# A minibinder against a Dasania marina glutamine amidotransferase

A loop proline marked this site on the glutamine amidotransferase of Dasania marina, beside strands bearing small and branched hydrophobic side chains. A 70-residue minibinder met this surface mainly with its third and fourth helices. All structures and binding effects here were computed, not measured.

Target: MKPILIIRTGSSYDDLPALCARRGDEVQWFCDAMGCTVEQVVTAKVYQGESLPAVDSVRAVIVTGSVDMVSAQLPWSEASAQWLAQAVAENVPVLGVCFGHQLLAHALGGVVAANPNGAEYGTVTVQQNNNACDDVLLSQLPQQLQMQAAHAESVLALPVGAICLAANAHDANHIFRHGQHAWGVQFHPEYDVEIMQDIYDEEGEHLQEVGLDVAKLRATTEDSSHGQQLLKAFYDYVSQ

Starting binder: QELFRYFLENAESPEELAEKLRRRFPDSNEFQIEFLVKIYEQLLQARDDPDAFEEQLKIFAAILEHLEEQ

A model of the two together, with the target as the first chain:
């Protein structure tokens, strides 16, 4: 069976080194949530100039988050967007996460920029809409989702051919799908409370400077199984 | 014609803009309308900063263009 590709757009070791020394990096976090081993996936560190494999050599793609911005249109980001557009055109399943959600929308012609409501951090509620009721992933999940969020940019307008599957008051396009198998999720389904608290430890001063109440975020961030359920559903779908 | 120019020239408040947007794009969800209204408010706040104003205007216009194409 062809491997799942994880397109790496950054490194949690750079941002959260002590946590990663205990728990591995984001590749380990995705694999744990999917219920597979890191030896069952292939990775490409596109942010460091590694080449992407042929689209027909992988069975599915996950695109990870980044501290970089999609709107900056860095050369590796734009090259990855072109690859993603090809993967979608060839019906390869895609799950874009946070930066990857935005990059996927951008690759398909959507609009990505700073969220006009500001940054969204913490455990947030995301509400599925009527379009999600027949979706192969979201129909397996509760209609009201609890997810971990950490982002400043958003998909402000979906590309042609995409439908919104879930939103909240902060982000109108929290989950979208293009076609049958290309999903973007703005939240981090691979995060848990330990990861979020470590982010507050490392970024708390910056988050305060941009107007977030970090003490409240620490107090109200709580675990949910919904991110893990989403990643498991994706893994099962692409492993059939 | 630039669709953004119509909305900017014919709305005198965020509330009026929201009403005009709902009428023009009845199939858009309310969160998307709220995004556009918020960007309009940011345009008003940036009117004395030409670079910030131009950036917000490009975003506003791009969103409207994508809504028109859908």
């Amino acid at each position: 069976m062809k491997p799942i590709l994880i397109i790496r757009t950054g490194s949690s070791y750079d941002d959260l080194p002590a946590l990663c020394a205990r728990r591995g990096d984001e590749v380990q976090w995705f694999c744990d949530a999917m219920g597979c081993t890191v030896e069952q996936v292939v990775t490409a560190k596109v942010y460091q100039g590694e080449s992407l494999p042929a689209v027909d050599s992988v069975r599915a793609v996950i695109v990870t988050g980044s501290v970089d911005m999609v709107s900056a249109q860095l050369p590796w980001s734009e090259a990855s967007a072109q690859w993603l557009a090809q993967a979608v055109a060839e019906n390869v399943p895609v799950l874009g996460v946070c930066f990857g959600h935005q990059l996927l929308a951008h690759a398909l012609g959507g609009v990505v920029a700073a969220n006009p409501n500001g940054a969204e951090y913490g455990t947030v509620t995301v509400q599925q809409n009527n379009n999600a009721c027949d979706d192969v992933l979201l129909s397996q999940l509760p209609q009201q989702l609890q997810m971990q969020a950490a982002h400043a940019e958003s998909v402000l307008a979906l590309p042609v051919g995409a439908i919104c599957l879930a939103a909240n008051a902060h982000d109108a396009n929290h989950i979208f799908r293009h076609g049958q198998h290309a999903w973007g999720v703005q939240f981090h389904p691979e995060y848990d409370v330990e990861i979020m608290q470590d982010i507050y430890d490392e970024e708390g001063e910056h988050l305060q400077e941009v107007g977030l109440d970090v003490a409240k975020l620490r107090a109200t961030t709580e675990d949910s199984s919904h991110g893990q359920q989403l990643l498991k559903a994706f893994y099962d779908y692409v492993s059939q | 014609q630039e669709l953004f120019r119509y909305f900017l020239e014919n709305a005198e408040s965020p509330e009026e803009l929201a009403e005009k947007l709902r009428r023009r794009f009845p199939d858009s969800n309310e969160f998307q309308i709220e995004f556009l209204v918020k960007i309009y408010e940011q345009l008003l706040q940036a009117r004395d900063d030409p670079d910030a104003f131009e950036e917000q205007l490009k975003i506003f216009a791009a969103i409207l263009e994508h809504l028109e194409e859908q």

Each step made substitutions in the parent sequence, the best binder so far, and was compared with it.

## Step 1: F31M/K38R/Q42E

On helix 3, F31 lay against target A167, N168, A169 and A172. K38 and Q42 flanked target P116, with Q42 hydrogen-bonded to its backbone. The result was a large predicted loss, and the variant was dropped. No reliable pose emerged, leaving the cause unresolved.

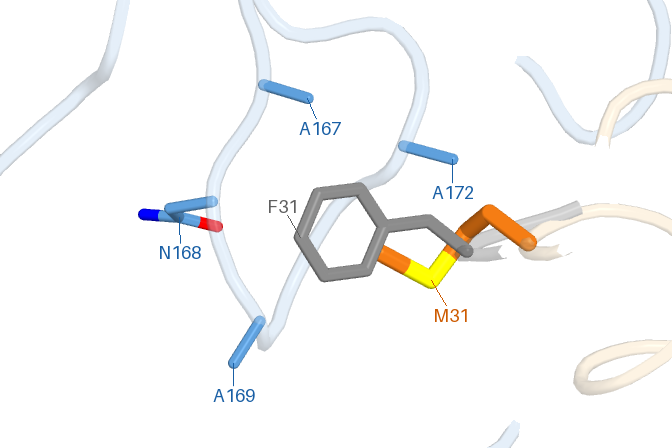
F31M beside target A167, N168, A169 and A172, with the old side chain gray, the new one orange and target residues blue, as in all close-ups. These views use one predicted model apiece and draw its polar contacts as dashes; some don't hold up in repeat predictions, and the text doesn't count them.

## Step 2: I63V/E69A

On helix 4, I63 touched target L156 and A157, while E69 had no lasting contact. The pair was predicted to strengthen binding and entered the parent sequence. The shorter V63 kept the same partners and A69 found none, so contacts did not explain the gain.

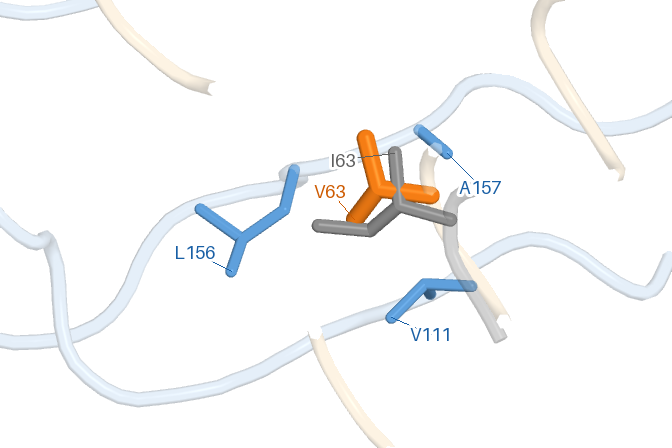
I63V beside target V111, L156 and A157.

## Step 3: F31Q/Q32H/K38L/H66K

F31 covered the target's A167–A172 patch, Q32 now hydrogen-bonded to target N173, and K38 touched P116. H66 met target V111 and A157 and bonded to the G109 backbone. The modelled interaction got much weaker, and the parent sequence stayed. Without a dependable pose, no single substitution could be blamed.

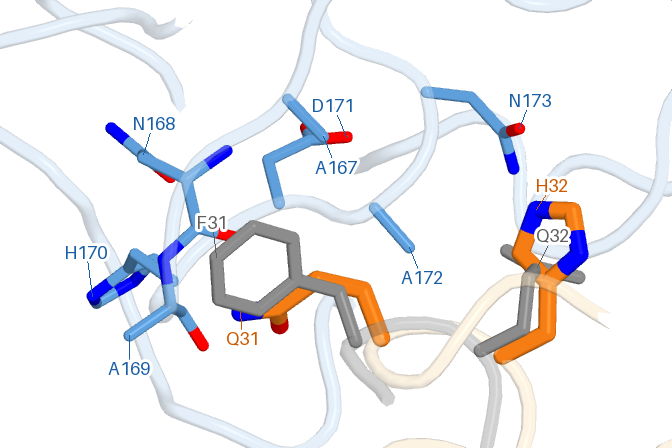
F31Q/Q32H overlaid on the parent's pose, near target A167 through N173.

## Step 4: F31Q/H66P

These substitutions replaced the ring over target A167–A172 and the histidine bonded to target G109. A large predicted loss ruled them out. Q31 reached only A167 and A172, and P66 merely grazed A157 and L158. Glutamine probably suited the alanine-rich patch poorly, and proline may have distorted helix 4.

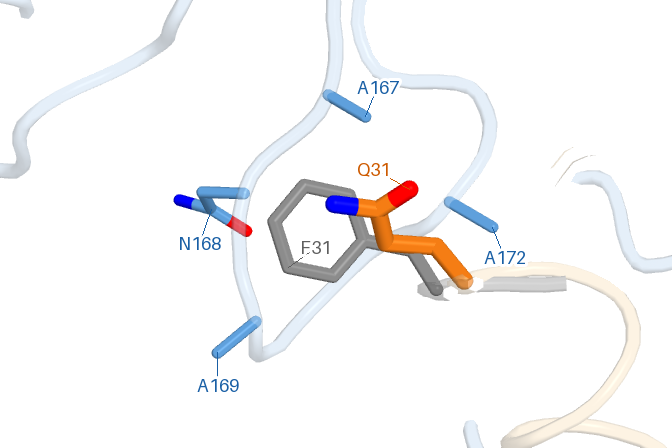
F31Q beside target A167, N168, A169 and A172.

## Step 5: F35M

F35, on helix 3, contacted target N115, P116, L156, D171 and A172. Predicted binding was essentially unchanged, and phenylalanine stayed. M35 kept P116, L156 and A172; binder H66 gained a bond to the target L158 backbone, while V63 lost A157. An aromatic ring seemed dispensable here.

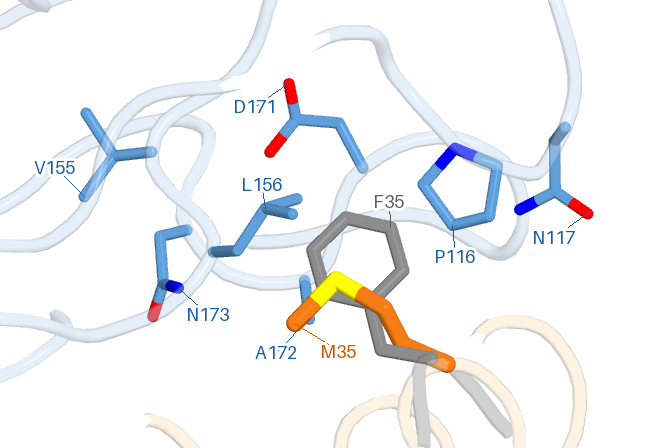
F35M among target residues including P116, L156, D171 and A172.

## Step 6: K38Y/A62E/V63A

K38 rested against target P116, A62 brushed V111, and V63 met L156 and A157. The combination was predicted to weaken binding greatly and was discarded. Its placement was uncertain, though alanine at 63 may have been too small to reach the target strand.

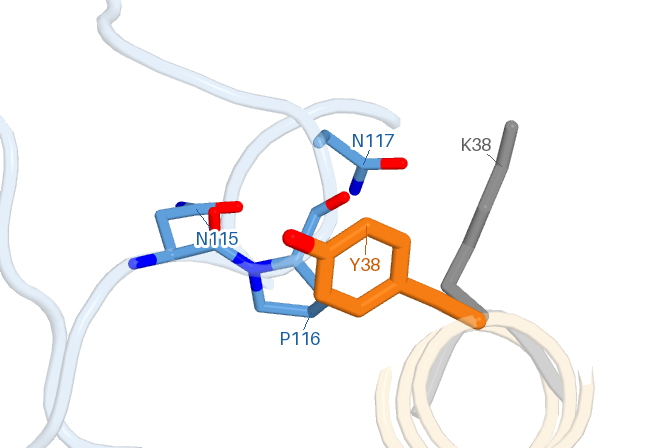
K38Y overlaid on the parent's pose, near target N115, P116 and N117.

## Step 7: K20L/F31L/F35M/A62R

K20, on helix 2, had no stable target contact. F31 and F35 covered the surface around target A172, and A62 only skimmed V111. Together they gave a predicted gain and became part of the parent sequence.

L20 remained off the target, L31 kept only A172, and M35 only L156. However, R62 lay against V111 and hydrogen-bonded to the G110 backbone, while binder I59 picked up target A113 and V63 reached V111. Closer seating of helix 4 may have outweighed the thinner contact along helix 3.

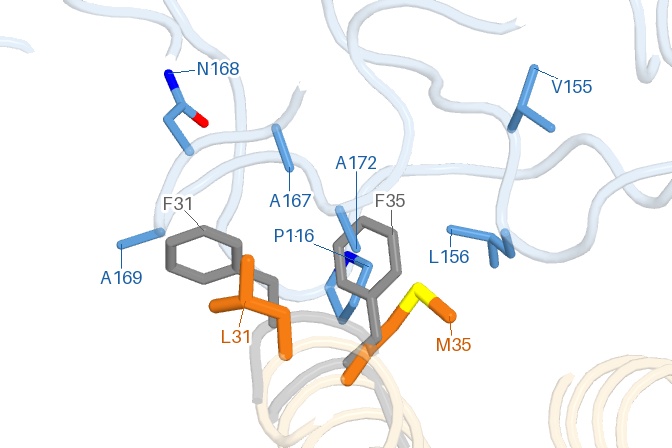
F31L/F35M near target residues including P116, L156 and A172.

## Step 8: Q42K/R62M

Q42 touched target P116, and R62 engaged target V111 and the G110 backbone. The modelled interaction got weaker, so neither substitution was kept. K42 and M62 preserved the nonpolar contacts, but methionine could not donate arginine's hydrogen bond. That may have contributed, as may the new charge at 42.

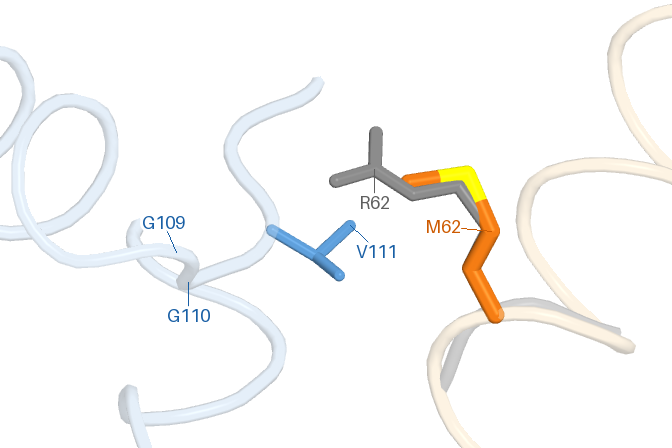
R62M beside target G109, G110 and V111.

## Step 9: K38L/I39K

Both K38 and I39 leaned against target P116. Their replacement brought a large predicted loss, and the parent sequence stood. No trustworthy pose was found. Lysine at 39 may have forced a charge against the nonpolar proline ring.

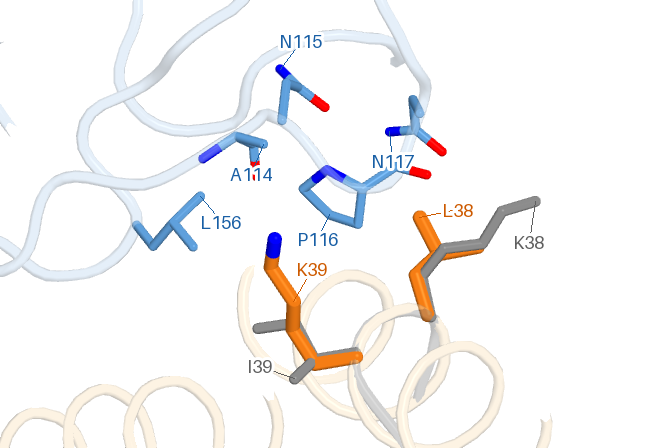
K38L/I39K overlaid on the parent's pose, near target A114 through N117 and L156.

## Step 10: L31W/R62N

L31 touched target A172, while R62 held V111 and the G110 backbone. Predicted binding stayed about level, and the pair was not adopted. W31 spread over A167, N168 and A169, binder Q32 bonded to the L156 backbone, and M35 regained P116. Meanwhile N62 touched V111 without the hydrogen bond, and V63 lost V111. Gains on one helix may have offset losses on the other.

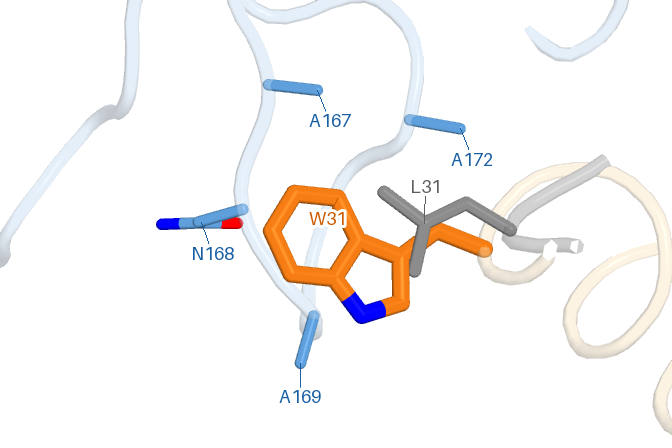
L31W beside target A167, N168, A169 and A172.

## Step 11: E2A/N29D/L36T

E2 on helix 1, N29 in a loop and L36 on helix 3 all lacked steady contact with the target. The modelled interaction got stronger, and all three substitutions were carried forward. The new residues also stayed clear, but binder Q32 bonded to the target L156 backbone and M35 recovered P116 and A172. The effect was probably indirect, perhaps through the positioning of helix 3.

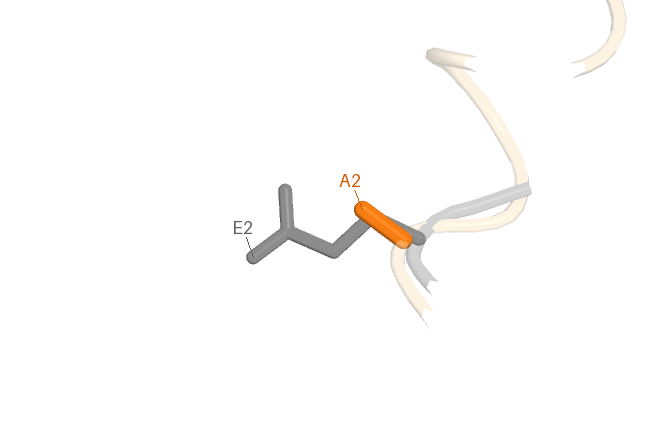
E2A, with no target residue near enough to be drawn.

## Step 12: H66V

H66 lay against target V111 and A157 and hydrogen-bonded to the G109 backbone. Valine produced a predicted gain and joined the parent sequence. It kept both nonpolar contacts, while binder R62 moved its bond from G110 to G109 and Q70 bonded to the target L158 backbone. A compact hydrophobic side chain apparently fitted well here, leaving the polar work to its neighbours.

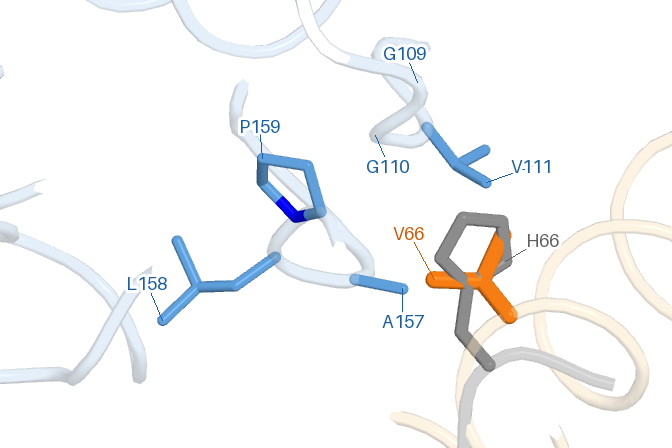
H66V near target G109 through V111 and A157 through P159.

## Step 13: Q42V/I59P

Q42 contacted target P116, and I59, on helix 4, contacted A113. These substitutions were predicted to weaken binding sharply and were set aside. The pose shifted, and neither new residue held a contact. Binder M35 lost P116, and K38 lost a hydrogen bond that it made to target N117 in the parent sequence. Proline may have disrupted the helix, though valine's shorter reach could also have mattered.

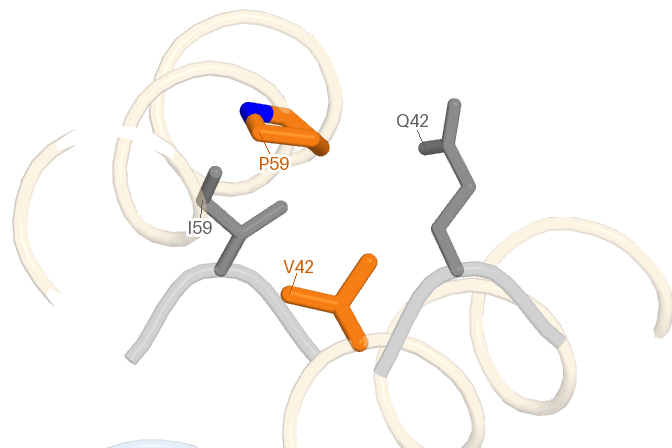
Q42V/I59P, with the old binder overlaid on the new pose and no target residue near enough to be drawn.

## Step 14: M35I/K38L/A69S

M35 spanned target P116, L156 and A172, K38 touched P116 and bonded to N117, and A69 grazed V160. A predicted loss followed, leaving the parent sequence unchanged. S69 still grazed V160, but I35 missed A172, L38 could not bond to N117, and binder I39 lost P116. The longer, unbranched side chains probably fitted around this loop better.

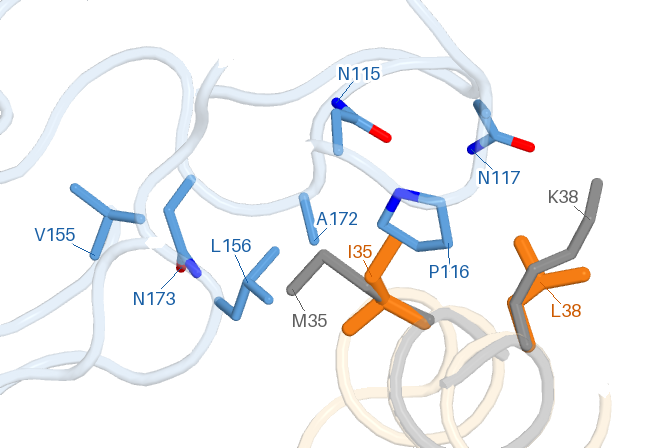
M35I/K38L among target residues including P116, N117, L156 and A172.

## Step 15: I59E/Q70R

I59 sat against target A113, and the terminal Q70 bonded to the L158 backbone. The modelled interaction got far weaker, and the variant was rejected. E59 only brushed L156, A157 and N173, while R70 had no lasting partner. A carboxylate was probably a poor replacement in a nonpolar contact, and the lost backbone bond may have added to the cost.

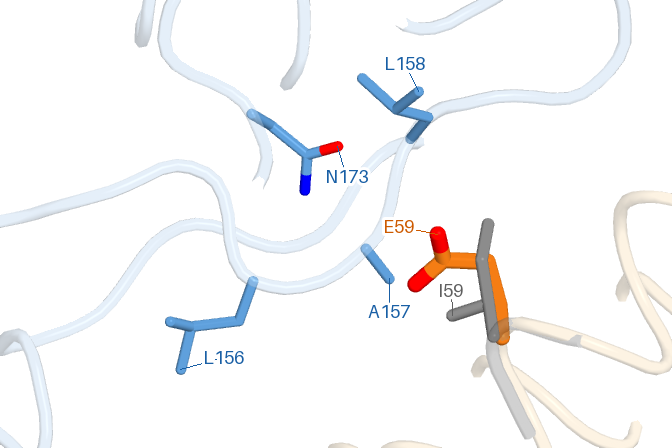
I59E near target L156, A157, L158 and N173, with the old binder overlaid on the new pose.

## The final design

The best design came from step 12 and carried E2A/K20L/N29D/F31L/F35M/L36T/A62R/I63V/H66V/E69A. Its interface was modelled with confidence, and it showed a large predicted gain over the start.

Final binder: QALFRYFLENAESPEELAELLRRRFPDSDELQIEMTVKIYEQLLQARDDPDAFEEQLKIFARVLEVLEAQ

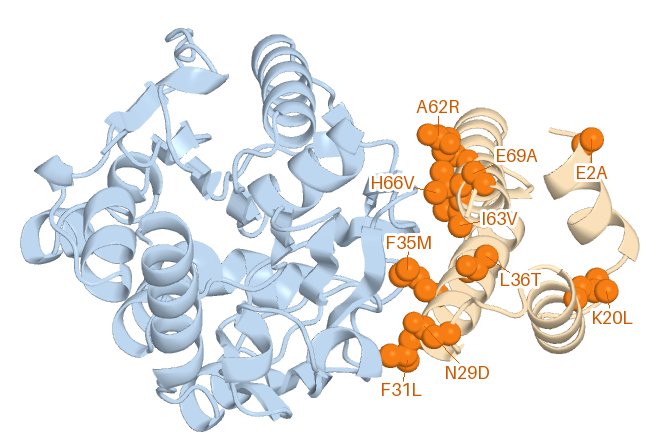
The final complex, with the target pale blue, the binder pale orange and side chains that differ from the start as orange spheres.

## What the target wanted from a binder

On helix 3, the predictions favored hydrophobic side chains at binder positions 31, 35 and 39, facing target A172, L156 and P116. Leucine served at 31, and methionine or phenylalanine at 35. K38 and Q42 completed the contact with P116, while K38 bonded to N117 and Q32 to the L156 backbone.

On helix 4, they favored aliphatic I59, V63 and V66 against target A113, V111, L156 and A157. R62 and Q70 supplied hydrogen bonds to the target backbone at G109 and L158.

The predictions disfavored variants with proline in helix 4, a charge at 39 or 59, glutamine at 31, or a replacement for K38 or Q42. Those substitutions always came with others, so each warning remained an inference.